# Fitting an antibody to a DUF2442 protein

The surface covered by this antibody Fv combines short strands, their flanking loops and the target's C-terminal tail, with acidic side chains lying beside hydrophobic ones. The target is a DUF2442 domain-containing protein from Tepidiphilus, possibly just one domain of it.

Target: MEITEESFIQAQQRMEELRQRGHAICAHYDPAKNRIVIGLNTGMEISFPPDRVPGLGDATAEELAAIEISPSGLGLHWPRRDVDLFLPAVLQGEFGSRTALIHG

Starting antibody: VH: EVKLVESGGGLVQPGGSLSLSCAASGFTFSDYRMTWVRQPPGKALEWLALIRDKYRDYTTEYSASVKGRFTISRDNSQSILYLQMNALRAEDSATYYCTRALRFFHASAYWGQGTTLTVSS VL: DIQMTQSPASLSVSVGETVTITCRATKNISNYLAWYQQKQGRSPQLLVYAAILLEDGVPSRFSGSGSGTQFSLRINSLQSEDFGNYYCQHASPKSGTFGGGTKLEIK

Co-folded model of the target and the binder:
Amino acid sequence: MEITEESFIQAQQRMEELRQRGHAICAHYDPAKNRIVIGLNTGMEISFPPDRVPGLGDATAEELAAIEISPSGLGLHWPRRDVDLFLPAVLQGEFGSRTALIHG
Amino acid sequence: EVKLVESGGGLVQPGGSLSLSCAASGFTFSDYRMTWVRQPPGKALEWLALIRDKYRDYTTEYSASVKGRFTISRDNSQSILYLQMNALRAEDSATYYCTRALRFFHASAYWGQGTTLTVSS
Amino acid sequence: DIQMTQSPASLSVSVGETVTITCRATKNISNYLAWYQQKQGRSPQLLVYAAILLEDGVPSRFSGSGSGTQFSLRINSLQSEDFGNYYCQHASPKSGTFGGGTKLEIK
Repeated sequence: MEITEESFIQAQQRMEELRQRGHAICAHYDPAKNRIVIGLNTGMEISFPPDRVPGLGDATAEELAAIEISPSGLGLHWPRRDVDLFLPAVLQGEFGSRTALIHG
Repeated sequence: EVKLVESGGGLVQPGGSLSLSCAASGFTFSDYRMTWVRQPPGKALEWLALIRDKYRDYTTEYSASVKGRFTISRDNSQSILYLQMNALRAEDSATYYCTRALRFFHASAYWGQGTTLTVSS
Repeated sequence: DIQMTQSPASLSVSVGETVTITCRATKNISNYLAWYQQKQGRSPQLLVYAAILLEDGVPSRFSGSGSGTQFSLRINSLQSEDFGNYYCQHASPKSGTFGGGTKLEIK
């Protein structure tokens, strides 16, 4: 597949737009509701159940509660499950590839 | 400052064994995934093995090319990463690098300067 | 297993030009893609992780793009210090497979 000049410029602009649309400033797991909750710099809060994220569906509450936010705010990491989540993709409804986790 | 220093390279005959070590400093060693990567002269980088951080109980993975012959291990009290290499072959001749992965997305942000292994008869 | 195919194998270009190096994965690897620069006689240095995020200290003339199976590294306004080898890597929870590399020579 060919990456055109227009496609490449769109990717750079998309990266800038993703940063402007929001990044994580806080994150936690709500065990009562079984939801991962992410606060954005924009003032929005998003949440989703752990089983939407490949690798987290069978995680314990203690494992889910340990969440780290990357310096840019665009990545989330669960150290006890070795799971990474790319936040801009989540905002578009994409929670990652099971293929990337299964193959090693 | 993060620093990784490999040692233990040298000249070995085919079928021989050698242990490499990597002294790490400037960070909390047990918090980070560590890897070994090699590069034969004039050729591409080749990932060999990883050993995970304390949150994953220091579990390991190996590339198919070295599985069964090489063993990655770590001494978290001394901040030393090891690679035990057995049944060495001519194609194992390379510069061997110790790396520390980022906490996010597993890329190798820090590399040692490498140590060179030559396997010849 | 996932294979990483990198192209071109080599480029010969002049300072000031813009270059694009591509990397293709045999299966969807999401954003688990890193780019490295290796100057002759030196250890590799991380440029890009998660396909698009620049490592701290990397000049903005470098940019990464792509996701899934196709990825690119672009170098705008090539500088004399940019020559060397470039590698992509599937940097996953279970492995770290590298592409075959691209040699960038400055005319």

All structures and changes in binding described here are predictions, not measurements. Each design is compared with the parent sequence, the best one so far. Antibody residues are marked VH or VL and numbered sequentially along each chain; unmarked residues are the target's.

## Design 1

Problem: What does VH R33V, in CDR-H1, do?

Solution: It is predicted to impair binding severely. VH Arg33 forms a salt bridge with Asp82, which short, uncharged valine cannot replace. VH His106 also switches its hydrogen bond from Asp84 to Asp82.

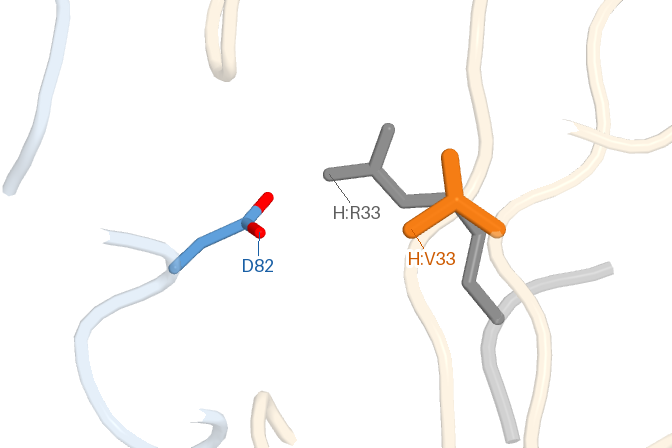
VH R33V near Asp82, with the old side chain gray, the new one orange and target residues blue. Throughout, dashed lines are the polar contacts of just the one model drawn; the text follows the consensus of the predictions, so the two can differ.

## Design 2

Problem: How do VH Y55V and F104Y fare with VL N28R and P93G?

Solution: The design underperforms badly in silico, with no reliable pose. In the parent, VH Tyr55 rests on Pro79 and VH Phe104 on residues 68–70 and 75–77, while both VL positions only graze the target. No single mutation can be blamed.

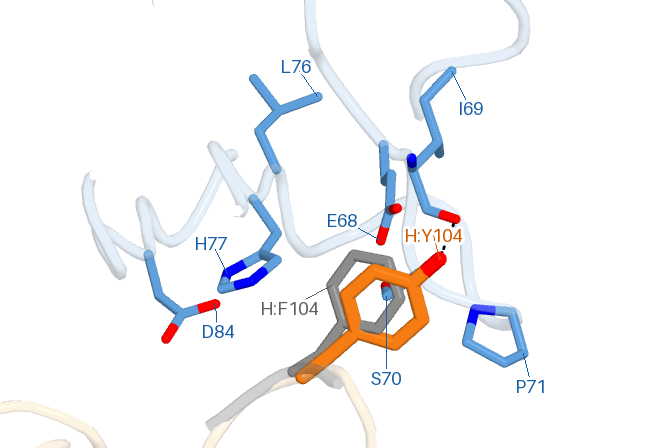
VH F104Y near Glu68, Ile69, Ser70, Leu76 and His77.

## Design 3

Problem: What follows from VH H106G, in CDR-H3?

Solution: A large loss of binding is predicted. Glycine gives up the histidine's hydrogen bond to Asp84, and new packing of VL Pro93 on Asp82 apparently does not compensate.

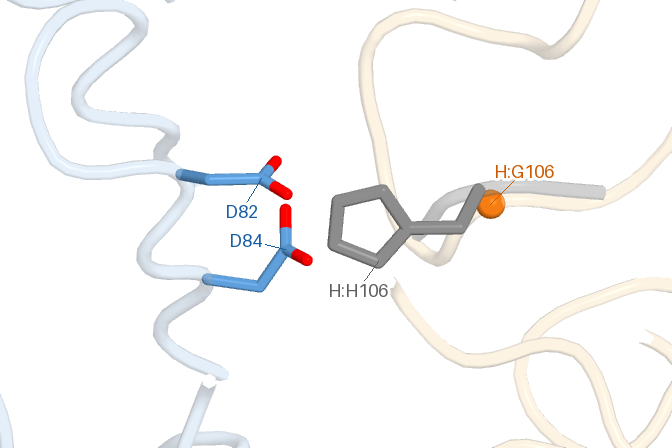
VH H106G near Asp82 and Asp84.

## Design 4

Problem: What about VH H106T?

Solution: This is predicted to impair binding greatly. Threonine is polar but may be too short to preserve the bond to Asp84; without a trustworthy pose, that remains conjecture.

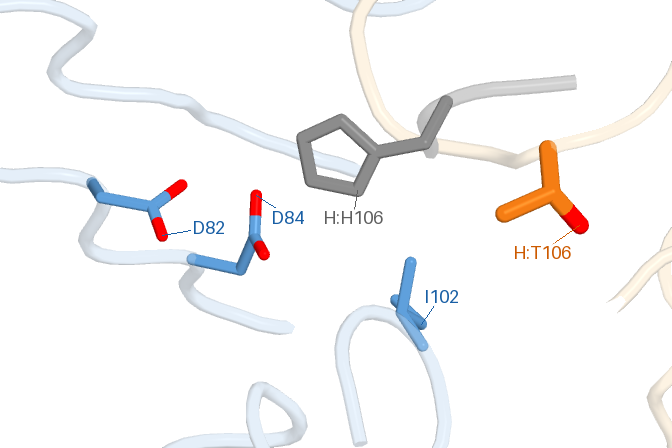
VH H106T near Asp82, Asp84 and Ile102.

## Design 5

Problem: How do VL N31Y and Y32F, in CDR-L1, perform?

Solution: The pair outperforms the parent in silico and is carried forward. VL Asn31 only packs on Phe86, whereas tyrosine also hydrogen-bonds to its backbone and reaches Ala89. VL Phe32 keeps the contact with Asp84 and adds Ala100. Fuller coverage of this hydrophobic patch probably helps.

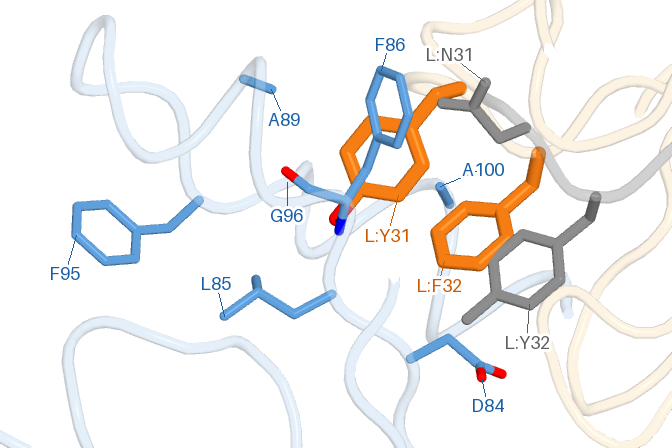
VL N31Y and Y32F near Asp84, Phe86, Ala89 and Ala100.

## Design 6

Problem: What happens with VH F104L, in CDR-H3?

Solution: Predicted binding is sharply impaired, and no dependable pose emerges. Leucine is hydrophobic too, so the site around Ile69, Gly75 and His77 may need phenylalanine's flat ring.

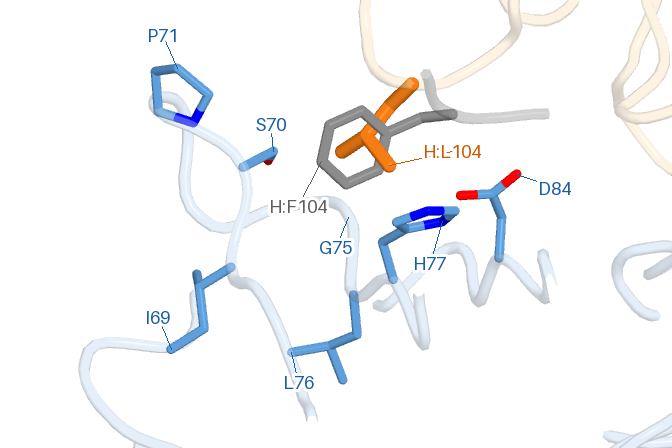
VH F104L near Ile69, Ser70, Gly75 and His77.

## Design 7

Problem: How does VH Y55R combine with VL Y31N?

Solution: Together they underperform heavily in silico. VH Arg55 keeps tyrosine's contact with Pro79 but loses Arg80. VL Asn31 surrenders Ala89 and the backbone bond to Phe86. Either loss could contribute.

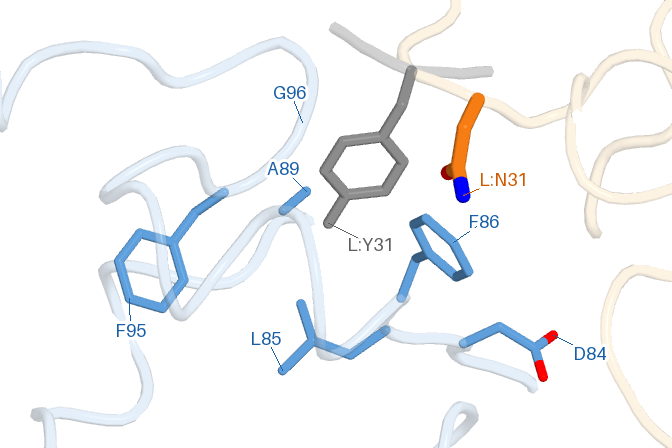
VL Y31N near Leu85, Phe86 and Ala89.

## Design 8

Problem: What is the effect of VH R56M, in CDR-H2?

Solution: It is predicted to improve binding and joins the parent sequence. Methionine drops arginine's hydrogen bond to the Arg80 backbone but packs along Arg80, Arg81 and Asp82, while VL Ala50 gains contact with Phe86. Removing a positive charge beside the target's arginines plausibly eases repulsion.

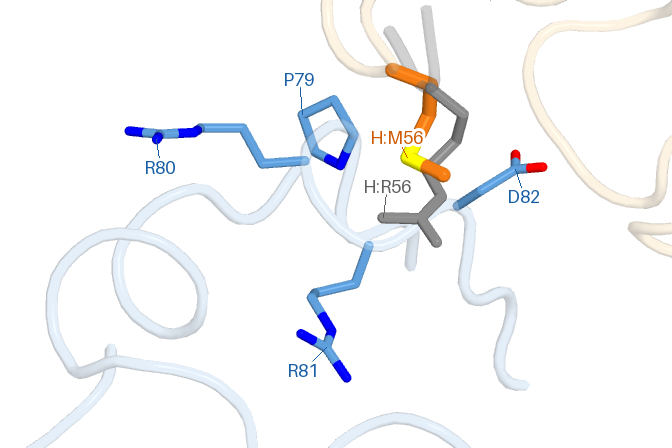
VH R56M near Arg80, Arg81 and Asp82.

## Design 9

Problem: What do VH F105M and VL S92Y do together?

Solution: Predicted binding is essentially unchanged, so the parent stays. VH Met105 retains the backbone bond to Asp84 but loses the ring's packing on Gly75 and residues 84–86. VH Phe104 moves onto 84–86, leaving Glu68, Ile69 and Leu76. Unlike serine, VL Tyr92 bonds to the Asp84 backbone and packs on Asp84 and Leu101. Gains and losses may cancel.

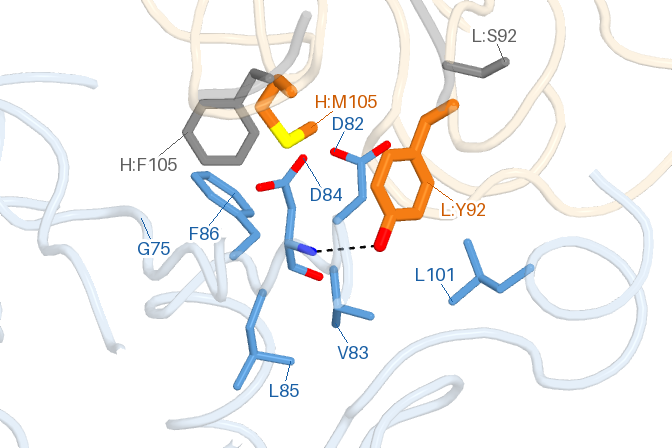
VH F105M and VL S92Y near Gly75, Asp84, Phe86 and Leu101.

## Design 10

Problem: How does VH F104W fare with VL Y31N, F32L and A50S?

Solution: The combination is predicted to impair binding strongly. VH Trp104 reaches Pro71 but leaves Glu68, Gly75 and Leu76. VL Asn31 and Ser50 now merely brush Phe86, and VL Leu32 loses Asp84. Both chains give up packing, so the cause cannot be isolated.

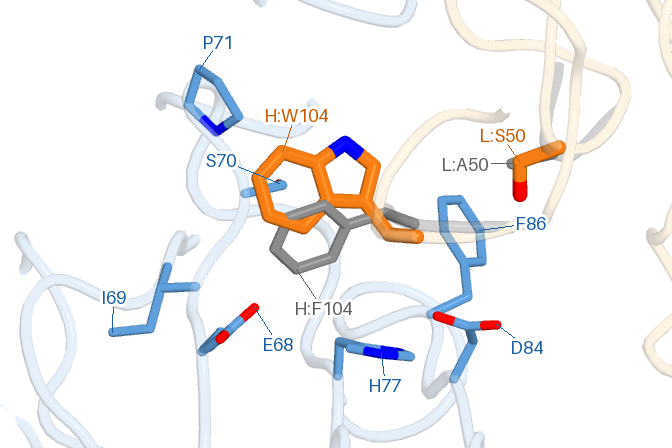
VH F104W and VL A50S near Ile69, Pro71, His77 and Phe86.

## Design 11

Problem: What results from VH H106G with VL Y31W, P93S and G96M?

Solution: This design outperforms the parent in silico and replaces it. VL Trp31 loses tyrosine's hydrogen bond but extends its packing from Leu85, Phe86 and Ala89 to Phe95 and Gly96. VL Ser93 hydrogen-bonds to Asp82, which proline barely reaches. VL Asn28 and Ser30 gain bonds to Thr99 and Ser97, respectively, while VL Met96 makes no lasting contact.

VH Gly106 again forfeits the bond to Asp84, as in design 3. The VL gains may outweigh that loss, but no mutation earns individual credit.

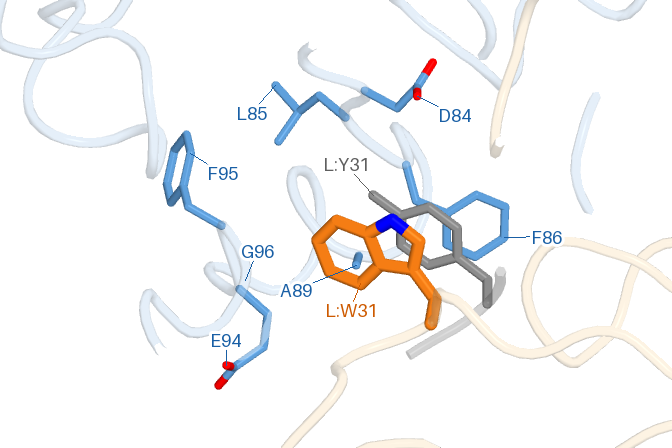
VL Y31W near Leu85, Phe86, Ala89, Phe95 and Gly96.

## Design 12

Problem: What comes of VH Y55K with VL K94N?

Solution: The design matches the parent in silico and is not kept. VH Lys55 packs on Pro79 and Arg80 as tyrosine does, so a ring seems dispensable here. VL Asn94 trades lysine's contact with His103 for packing and a backbone bond at Leu101.

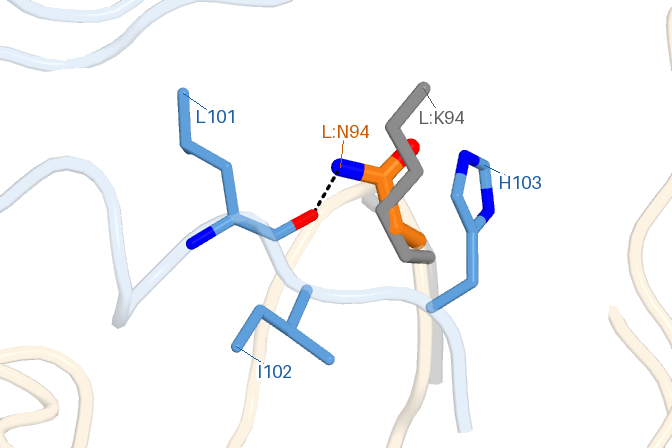
VL K94N near Leu101, Ile102 and His103.

## Design 13

Problem: How do VH Y55V, F104Y and F105Y perform with VL W31L?

Solution: They underperform by a wide margin in silico, yielding no convincing pose. All the replaced rings pack on the target in the parent. Added hydroxyls might suit the CDR-H3 sites poorly, and valine and leucine offer less surface, but these effects cannot be separated.

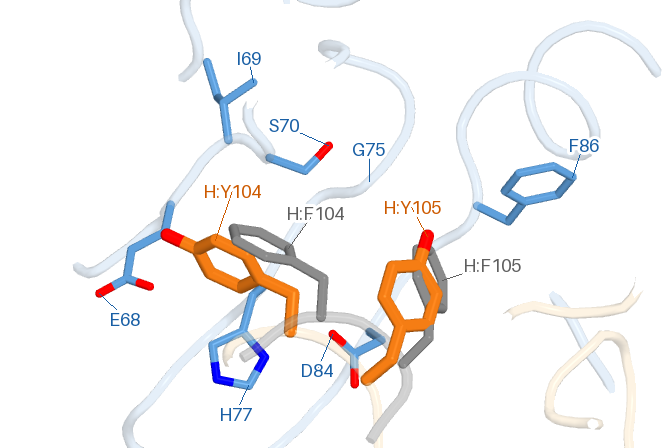
VH F104Y and F105Y, laid onto the parent's pose, near Ile69, Gly75, His77 and Phe86.

## Design 14

Problem: What does VH R52I, in CDR-H2, do?

Solution: No appreciable change in binding is predicted, and the parent stands. VH Arg52 forms a salt bridge with Asp82 in the starting antibody but only skims it in this parent, as does isoleucine. Elsewhere, VL Ser93 loses its bond to Asp82, while VL Ile52 and Asn76 reach Arg14 and Gln12, respectively.

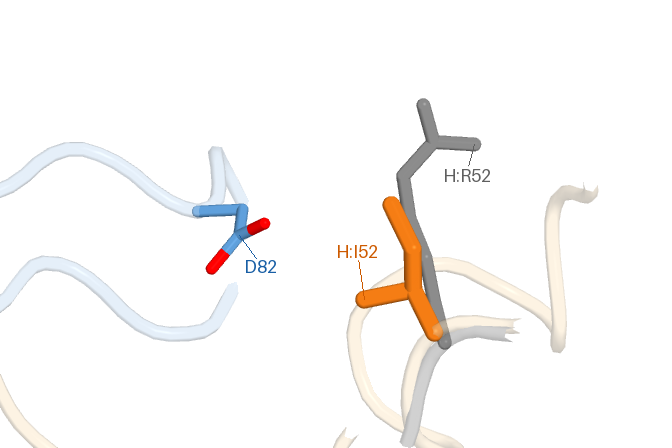
VH R52I near Asp82.

## Design 15

Problem: What happens when VH R33H, D53S and Y55S accompany VL I52N?

Solution: Binding is predicted to be much impaired, and the pose moves. VH His33 loses the Asp82 salt bridge, echoing design 1. VH Ser53 loses a marginal contact with Pro79, VH Ser55 no longer packs on Pro79 and Arg80, and VL Asn52 leaves Phe86. The lost bridge is a likely contributor.

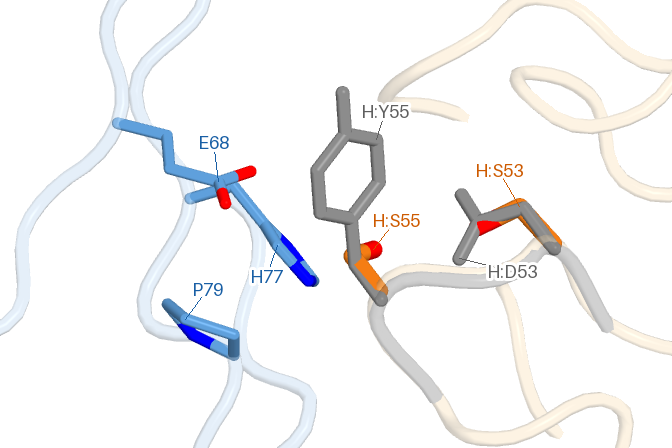
VH Y55S and D53S near Glu68, His77 and Pro79, with the old binder laid onto the new pose.

## Design 16

Problem: How do VL A50F and S92L fare?

Solution: In silico, they underperform markedly. VL Phe50 touches Phe86 as alanine does, and VL Leu92 packs on Ile102 where serine grazes Ala100. However, the antibody shifts: VL Asn28 loses Ser97 and Thr99, and VL Trp31 loses Leu85. The added bulk may displace CDR-L1.

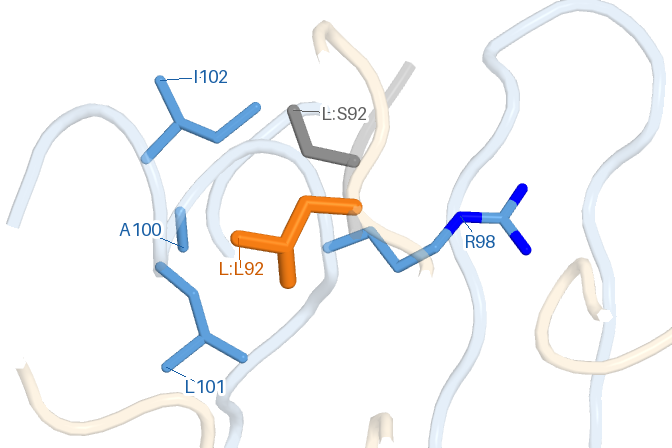
VL S92L near Ala100, Leu101 and Ile102.

## The resulting antibody

Design 11 is the best overall, far outperforming the starting antibody in silico with a confidently modelled interface. It carries VH R56M and H106G, and VL N31W, Y32F, P93S and G96M.

Final antibody: VH: EVKLVESGGGLVQPGGSLSLSCAASGFTFSDYRMTWVRQPPGKALEWLALIRDKYMDYTTEYSASVKGRFTISRDNSQSILYLQMNALRAEDSATYYCTRALRFFGASAYWGQGTTLTVSS VL: DIQMTQSPASLSVSVGETVTITCRATKNISWFLAWYQQKQGRSPQLLVYAAILLEDGVPSRFSGSGSGTQFSLRINSLQSEDFGNYYCQHASSKSMTFGGGTKLEIK

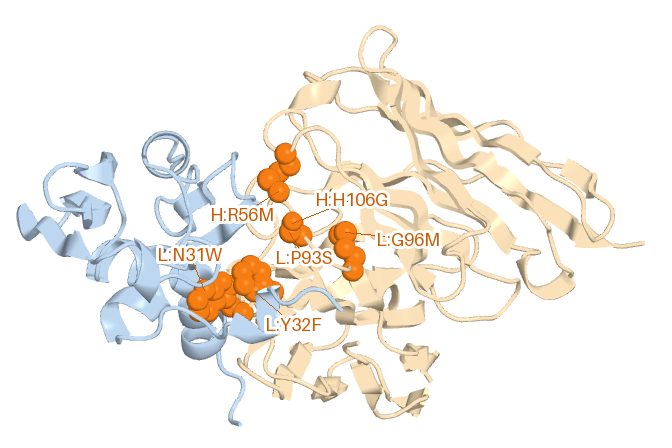
The final complex, with the target pale blue, the antibody pale orange and side chains that differ from the start as orange spheres.

## What this target wants

The predictions favor arginine at VH 33, paired with Asp82, and phenylalanine at VH 104, against residues 68–70 and 75–77. Beside it, VH Phe105 covers Asp84 to Phe86, and VH Arg103, never mutated here, pairs with Glu68. Near Arg80 and Arg81, neutral methionine is preferred to arginine at VH 56, while tyrosine or lysine can serve at VH 55.

In VL, the favored designs place a large aromatic at 31 over Phe86 and Ala89, phenylalanine at 32, and serine at 93 beside Asp82, although these were tested only in combinations.

The predictions argue against replacing VH Arg33 or Phe104, shrinking VL 31, or enlarging VL 50 and 92 together. Removing VH His106 fares well only alongside other mutations that extend the VL interface.